Variants of a minibinder against ribulose-phosphate 3-epimerase

The target is ribulose-phosphate 3-epimerase from Planctomycetota.

Target sequence: MNRILAGLRNATPIIAPSLLAADFGNLEREIRRLEEAGARVLHLDVMDGHFVPNLSFGLPVIEAVRRLTELTLDVHLMIDNPSRHLAAFRRAGADLITVHIEATQDPVGLLSQIRALGAGAGISLNPPTPVVAVERCLDYCDLVLTMSVMPGFGGQEFQPAALDKLRWLRSAVRPETLLSVDGGVNPKTIGACAEAGADLFVVGTALLGHPDYTRRIAELTSLAKVGGTVRV

Starting binder sequence: SILEDWAEAYYKFGGPAILYLFVVAYSGSEEKVRKAARKYPEELIEKVIRVLKSGDPNARKPGEILERFYEKYKEEERN

Here is the predicted structure of the unmutated complex.
Amino acid sequence: MNRILAGLRNATPIIAPSLLAADFGNLEREIRRLEEAGARVLHLDVMDGHFVPNLSFGLPVIEAVRRLTELTLDVHLMIDNPSRHLAAFRRAGADLITVHIEATQDPVGLLSQIRALGAGAGISLNPPTPVVAVERCLDYCDLVLTMSVMPGFGGQEFQPAALDKLRWLRSAVRPETLLSVDGGVNPKTIGACAEAGADLFVVGTALLGHPDYTRRIAELTSLAKVGGTVRV
Amino acid sequence: SILEDWAEAYYKFGGPAILYLFVVAYSGSEEKVRKAARKYPEELIEKVIRVLKSGDPNARKPGEILERFYEKYKEEERN
Repeated sequence: MNRILAGLRNATPIIAPSLLAADFGNLEREIRRLEEAGARVLHLDVMDGHFVPNLSFGLPVIEAVRRLTELTLDVHLMIDNPSRHLAAFRRAGADLITVHIEATQDPVGLLSQIRALGAGAGISLNPPTPVVAVERCLDYCDLVLTMSVMPGFGGQEFQPAALDKLRWLRSAVRPETLLSVDGGVNPKTIGACAEAGADLFVVGTALLGHPDYTRRIAELTSLAKVGGTVRV
Repeated sequence: SILEDWAEAYYKFGGPAILYLFVVAYSGSEEKVRKAARKYPEELIEKVIRVLKSGDPNARKPGEILERFYEKYKEEERN
């Protein structure tokens, strides 16, 4: 068992700040603020302009973040042909590598490659993709990331359909498999996500746009804990 | 059923083809729909339209746009 995965399972619910929403002109300061606020995981969205119609960042940024922090790096690959890049992202410092079901014809092979590199292996699905699409690869996953919004497009709110996917996944995965959710996660939505079974909550502007990271992380964590305790 | 449409599209054409059509639908671009229509068979495009229109509420509008431009393309090809 990966030592990082065991640590994460013991620390749920986990708020994973999305660095896509950070001030890249002051990235070191942003990371120090998140460390002071008690963040354990940083979420890193890699977009190639082909899988989604937007570009974010790649290996140089991941490497810089790794040099700046010992926090767990949760790397989310929204790229075509991810198998060509797994080793490079692992070497850059990725602790978790999540790929999309829509990016591959062989999800089991791709997840097995990630594990062979010593990283936690994640699978993600976009909102239009039915959750049963990942059913045959669940035993090869350390993490399943449910997207509530279509990545690379603006102006989208949290999709309640993501809650149904989380509930299905919670019953279908092994207890040790982490369930993550991304897109529109904020104080109004995080409790429902936790109630549905989410363990790791990717938060962008609702955290990184807030003046007090410590207070907002504490608030989000408390709401997730309350949501998790009412789960039956 | 929508789950059967997804599965048949995935096994027959692959995840990347479905993703391409999702992105085309979300773009709202008639030009991109026309390019996709020249590249992919009607069977795949129709299945993707049904998946988009019947699932996630935010996917319905992209699905309707893809359908509208694809129907226009098909009509022009007959004439």

All structures and binding effects described here are computed predictions, not measurements.

1. What does G15S do in the binder's helix 2, where G15 lightly brushes target E102, T104 and Q105? The mutant ranks lower than the starting design, which remains the best design so far. It has no reliable predicted position on the target. Glycine has no side chain, so one inference is that the helix passes too close to this target surface to fit even serine comfortably.

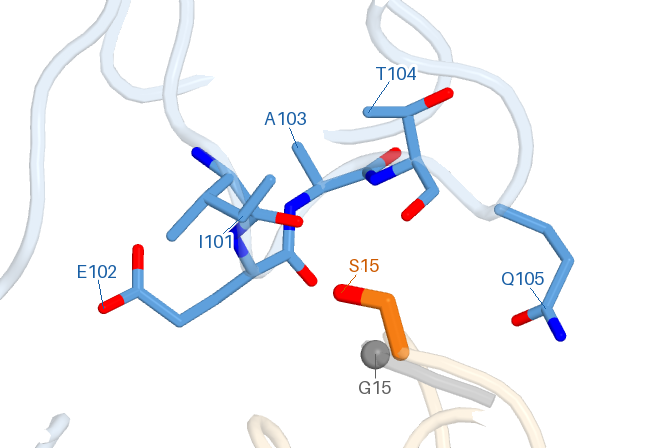
G15S is overlaid on the earlier design's pose near target I101, E102, A103, T104 and Q105, with the old residue gray, the new one orange and target residues blue. Throughout, dashed lines are the polar contacts of just the one model drawn; only those that persist from model to model count as bonds in the text.

2. How does the binder fare with G15N plus L19F, which replaces a helix 2 leucine resting against target F51 and E102? It ranks far worse than the start, and its placement becomes uncertain. Both swaps add bulk near target E102, so crowding is plausible, but their effects cannot be separated.

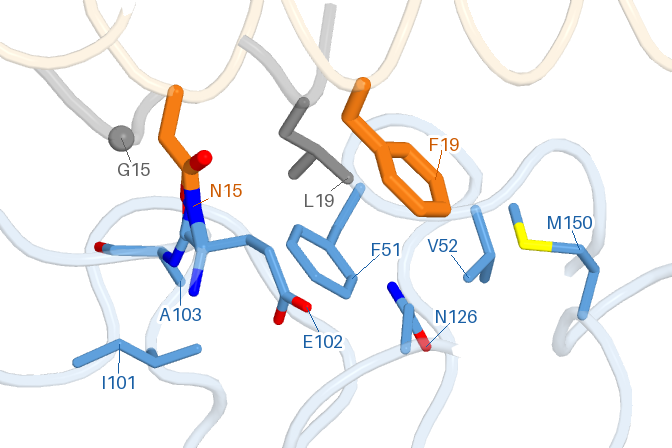
L19F and G15N are shown with target F51, E102, A103, N126 and M150.

3. What if L19K alone puts a lysine where the binder's leucine meets target F51 and E102? This mutant is predicted to bind far worse than the start. No dependable arrangement emerges to show lysine pairing with the nearby glutamate. A long, charged side chain may be hard to accommodate beside the target's F51 ring.

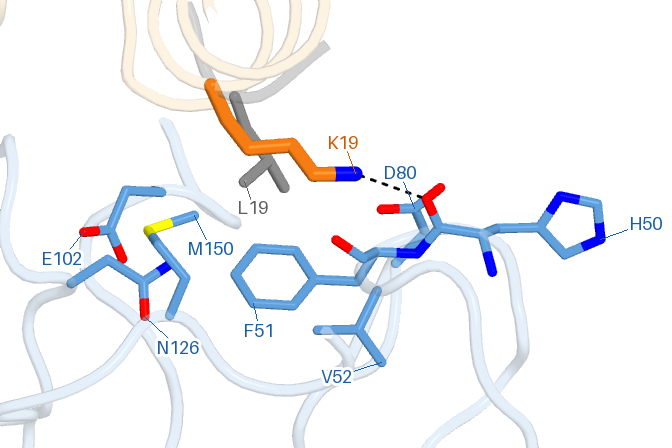
L19K is shown among target H50, F51, D80, E102 and N126.

4. Does Y11W matter in helix 1, where binder Y11 hydrogen-bonds to target R136? The swap is predicted to be harmless, ranking about level with the start, and it is not carried forward. Tryptophan lies against R136 in place of the hydrogen bond, which suggests that the two kinds of contact are of similar value here.

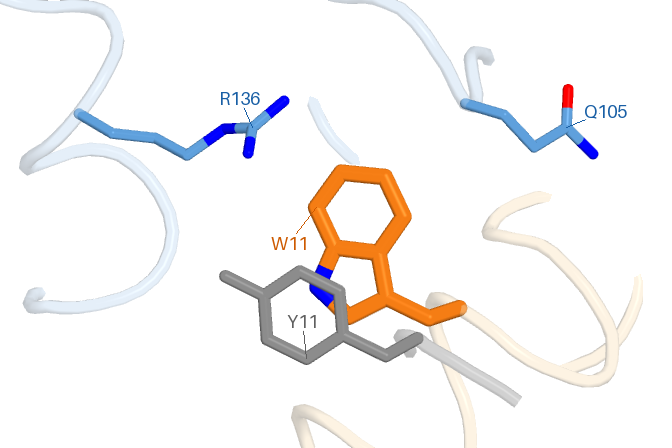
Y11W is shown beside target Q105 and R136.

5. What happens when G15H is paired with Y10F, given that binder Y10 leans on target I101 and hydrogen-bonds to the backbone of T104? The pair ranks far lower than the start and cannot be placed with confidence. Phenylalanine lacks tyrosine's hydroxyl, while histidine adds a ring where binder G15 skims the target. Either change, or both, could be responsible.

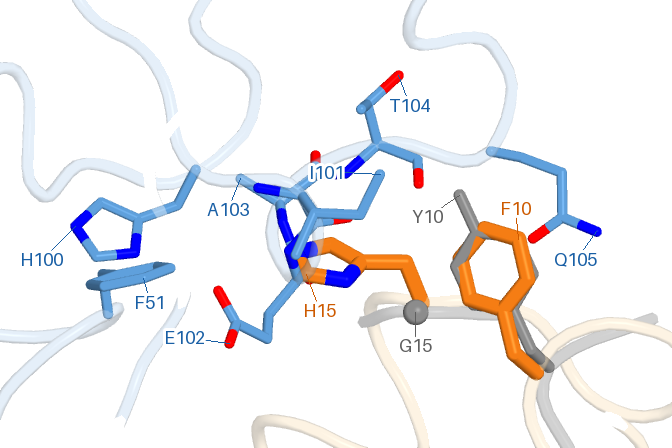
Y10F and G15H are laid onto the earlier design's pose near target F51, I101, E102, T104 and Q105.

6. In helix 5, binder N58 sits against target Q159, so what follows from N58Y? The mutant ranks worse than the start. Its position on the target is unsettled, leaving no new contacts to interpret. A large aromatic ring may suit this target loop less well than a compact amide.

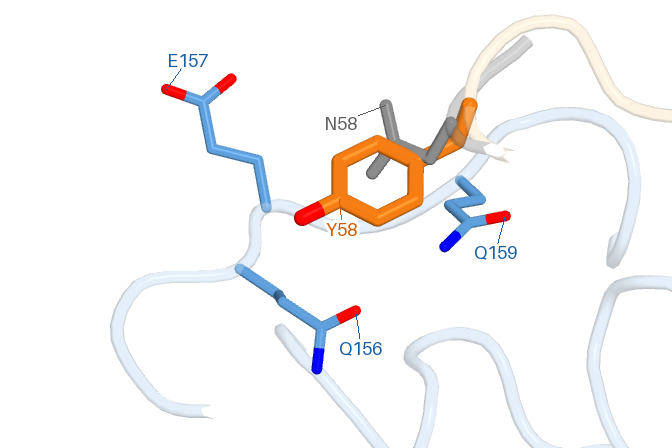
N58Y is shown with target Q156, E157 and Q159.

7. How do L19E and A59K fare together, replacing the binder leucine next to target F51 and E102 and the helix 5 alanine next to target P128? They are predicted to be very harmful relative to the start, and no trustworthy complex results. The new glutamate might be repelled by target E102, and lysine brings length and charge to a small nonpolar contact. Neither explanation is tested separately.

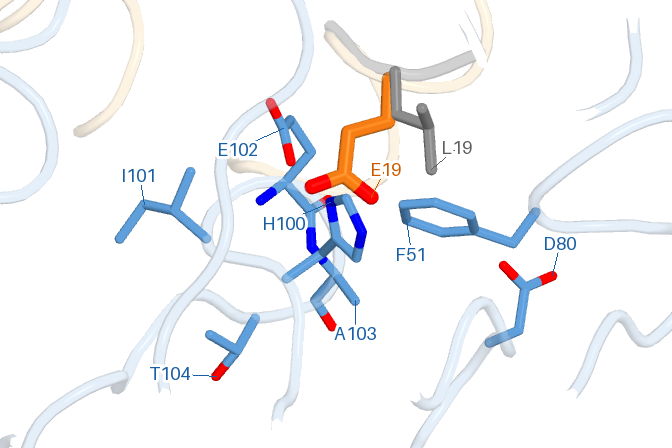
L19E is overlaid on the earlier design's pose near target F51, D80, E102 and A103.

8. What comes of L3D with L52K, when binder L3 in helix 1 touches target P130 and V132, and binder L52 in helix 4 touches target P128? This mutant ranks far below the start, with no clear bound arrangement. Both swaps put a charge against nonpolar side chains, which probably offer little in return for the water it must shed. Each swap's share of the loss is unknown.

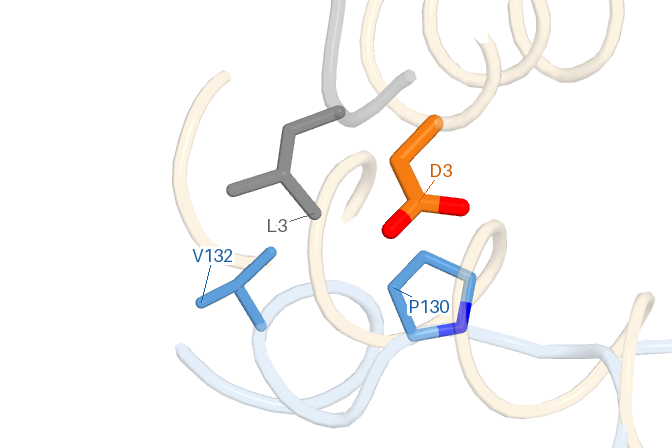
L3D is laid onto the earlier design's pose beside target P130 and V132.

9. What does F22Y do by adding a hydroxyl to the binder's helix 2 ring that lies against target P128? The mutant is predicted to bind far better than the start and becomes the best design so far. Y22 keeps the P128 contact, also meets target M150, and hydrogen-bonds to target T129. The likely advantage is that the ring preserves the nonpolar fit while the hydroxyl reaches a polar partner in the same loop.

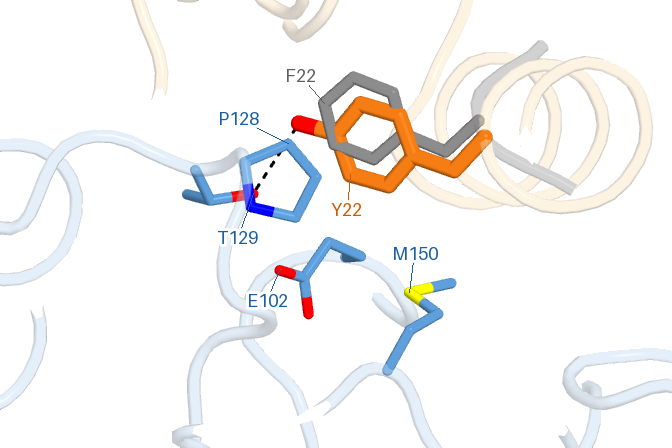
F22Y is shown with target E102, P128, T129 and M150.

10. With Y22 in place, do A7D in helix 1 and Y20K in helix 2 make a difference, when neither original binder residue steadily touches the target? The pair ranks higher than the best design so far, and both swaps are carried forward. Neither new residue makes a steady target contact in this mutant, so contacts do not explain the gain.

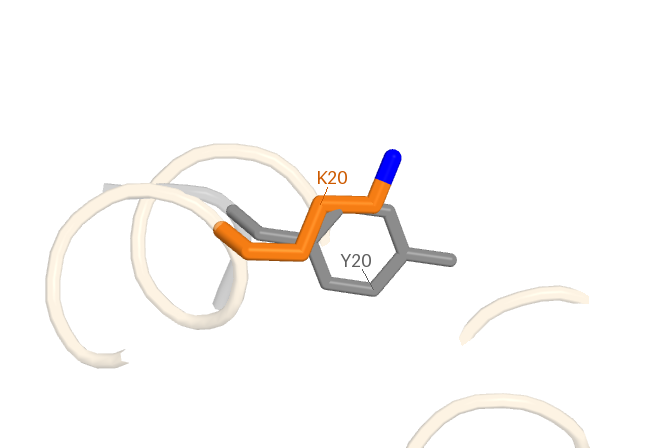
Y20K is shown with no target residue close enough to be drawn.

11. What about G14H with V23M, where the binder's loop residue G14 grazes target Q105 and its helix 2 residue V23 grazes target F51, P53, M150 and F153? The result ranks far worse than the best design so far and has no reliable placement. Light contact need not mean spare room: methionine may crowd the target, or the binder's loop may depend on glycine's flexibility.

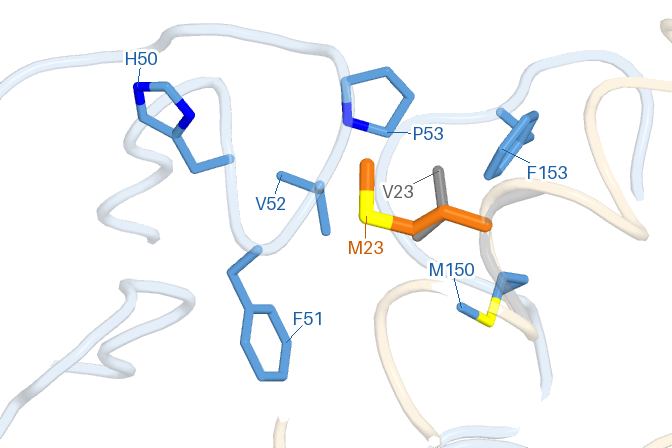
V23M is overlaid on the earlier design's pose among target F51, P53, M150 and F153.

12. How does L52Y alone affect the binder, exchanging the leucine against target P128 for an aromatic ring? Predicted binding is far worse than for the best design so far, and the complex is poorly defined. Together with the mutant containing L52K, this suggests that the position suits a moderately sized aliphatic side chain, although aromatic rings meet the same proline from elsewhere.

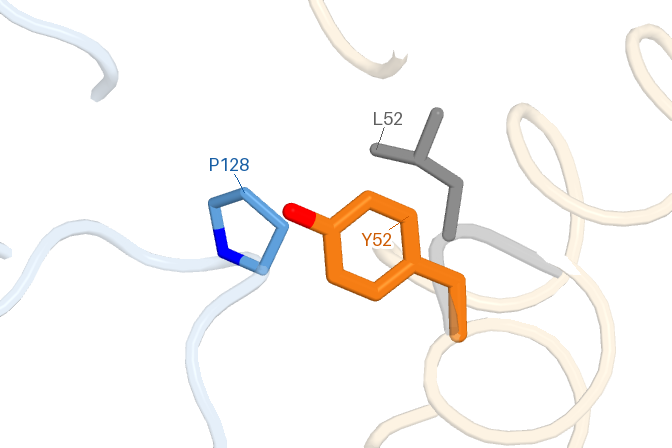
L52Y is shown next to target P128.

13. What does G15L do by offering a hydrophobic side chain where the binder's glycine skims target E102, T104 and Q105? It ranks far lower than the best design so far, without a convincing position on the target. Polar serine and nonpolar leucine both lose as single swaps, so lack of space is the simplest inference. The pairs containing G15N and G15H fit that reading.

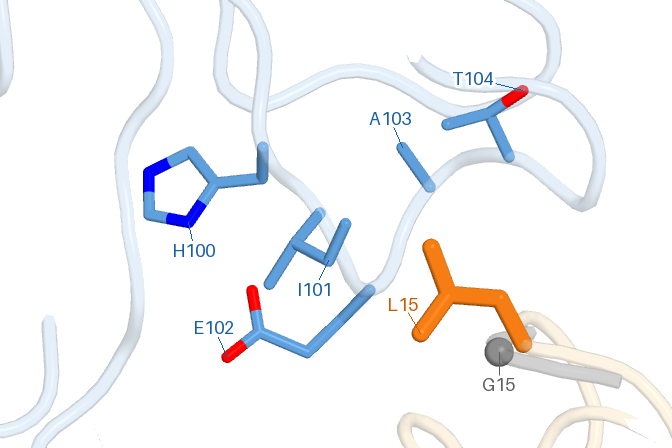
G15L is laid onto the earlier design's pose near target H100, I101, E102, A103 and T104.

14. Binder Y10 now rests on target I101 and T104 and hydrogen-bonds to their backbones, while binder Y11 only brushes target Q105 and R136. What do Y10W and Y11E do together? They rank far worse than the best design so far. W10 keeps the T104 hydrogen bond, bonds through its own backbone to Q105, and lies against target Q105, P107 and R136, but it leaves I101. E11 makes only glancing contact with Q105. The larger ring may sit less well, or the glutamate may be costly; the pair does not tell which.

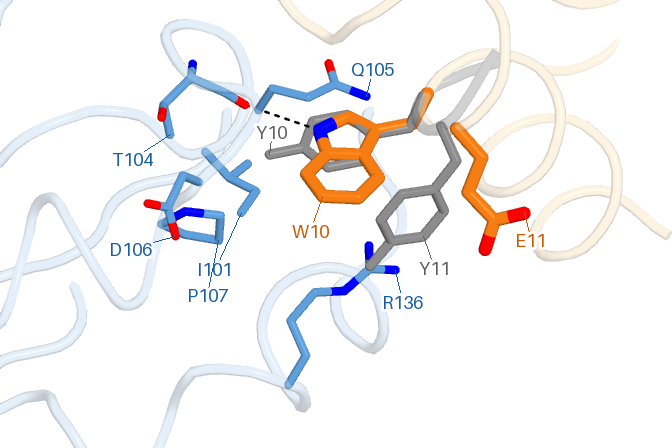
Y10W and Y11E are shown with target I101, T104, Q105, P107 and R136.

15. And if Y10I alone replaces that binder tyrosine at target I101 and T104? The swap is predicted to be very harmful compared with the best design so far. I10 hardly reaches target I101, T104 and Q105, and the hydrogen bonds disappear. Binder W6 picks up contact with I101, but binder L19 loses target E102 and binder Y22 loses target M150. Tyrosine's reach and hydroxyl therefore seem to help seat the wider interface.

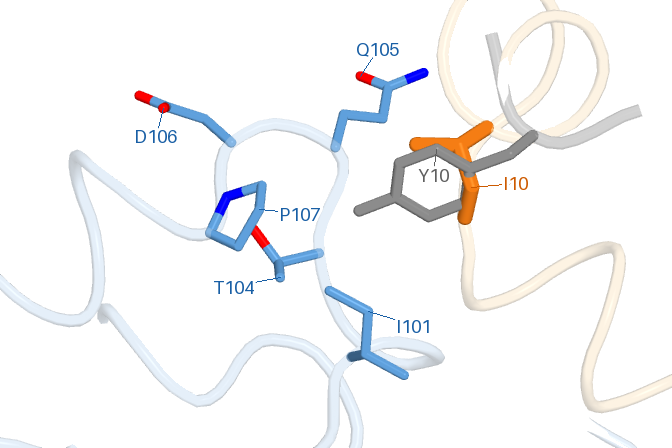
Y10I is shown with target I101, T104, Q105, D106 and P107.

16. What is the effect of Y26D in helix 2, where the binder's tyrosine nestles against target P128, M150 and F153? The mutant ranks far below the best design so far and cannot be positioned reliably. Short, charged aspartate is probably unable to cover this nonpolar patch as a broad ring does.

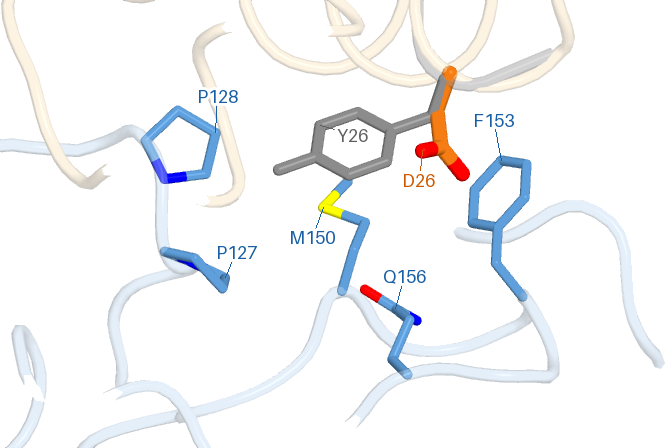
Y26D is overlaid on the earlier design's pose near target P128, M150 and F153.

17. How do P16I and L19N fare in helix 2, where binder P16 touches target A103 and binder L19 touches target F51 and E102? The pair ranks better than the best design so far, and both swaps are kept. I16 contacts target F51, D80 and A103 and forms a backbone-to-backbone hydrogen bond with E102. N19 stays against F51 and E102 while hydrogen-bonding to the F51 backbone and target N126. Elsewhere, binder Y10 gains contact with target Q105 but loses its packing and hydrogen bond with I101, and binder D56 loses target P127. Isoleucine may help by supplying the backbone NH that proline lacks, and asparagine by reaching polar partners without extra charge or bulk. Neither can be credited alone.

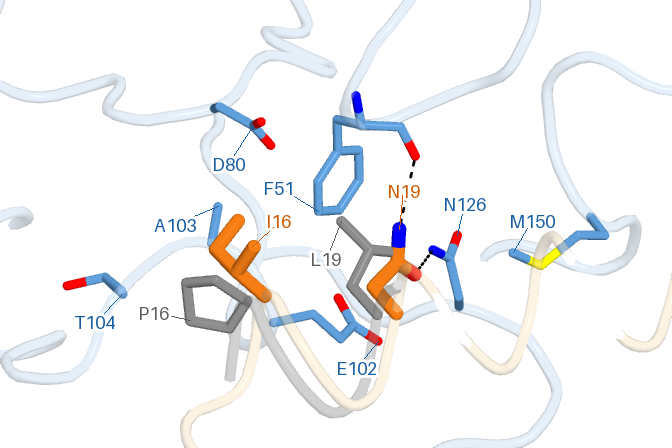
L19N and P16I are shown with target F51, D80, E102, A103 and N126.

The best design overall carries A7D, P16I, L19N, Y20K and F22Y. It ranks far higher than the start, and its interface is predicted with confidence.

Final binder sequence: SILEDWDEAYYKFGGIAINKLYVVAYSGSEEKVRKAARKYPEELIEKVIRVLKSGDPNARKPGEILERFYEKYKEEERN

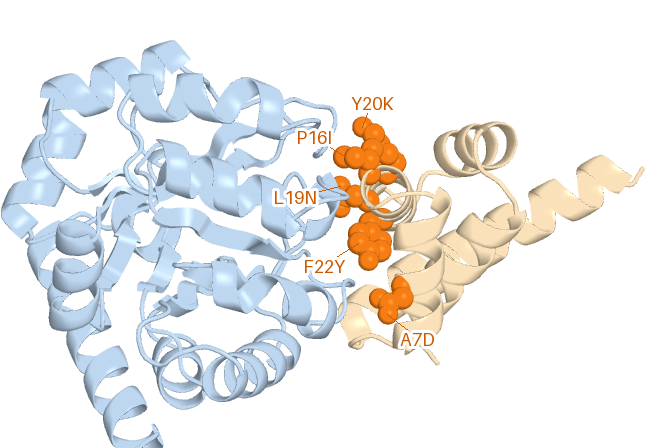
The whole final complex is shown with the target pale blue, the binder pale orange and the side chains that differ from the start as orange spheres.

The predictions favor a binder that covers the target's nonpolar patch at P128, M150 and F153, using an aromatic ring at position 26, leucine at 52 and tyrosine at 22. That tyrosine, which also hydrogen-bonds to target T129, gives the only gain traced to a single swap. Binder L3 and W6 extend the nonpolar cover toward target P130, V132 and A133.

Around target F51 and E102 through Q105, the predictions favor close fit combined with hydrogen bonds: tyrosine at binder position 10, glycine at 15, and isoleucine at 16 paired with a small, neutral amide at 19. In the final model, binder K20 also forms a salt bridge with target D80 and a hydrogen bond to the H50 backbone, though these are absent when it is first introduced. Binder position 11 accepts tyrosine or tryptophan beside target R136, while position 58 does better with asparagine than tyrosine beside target Q159.

The single swaps argue against adding a side chain at binder position 15, putting lysine at 19, enlarging 52 to a ring, or trading the tyrosines at 10 and 26 for shorter residues. With less certainty, because the swaps come in pairs, the predictions also disfavor charge at 3, 52 and 59, an acid or a ring at 19, and extra bulk at 14 and 23.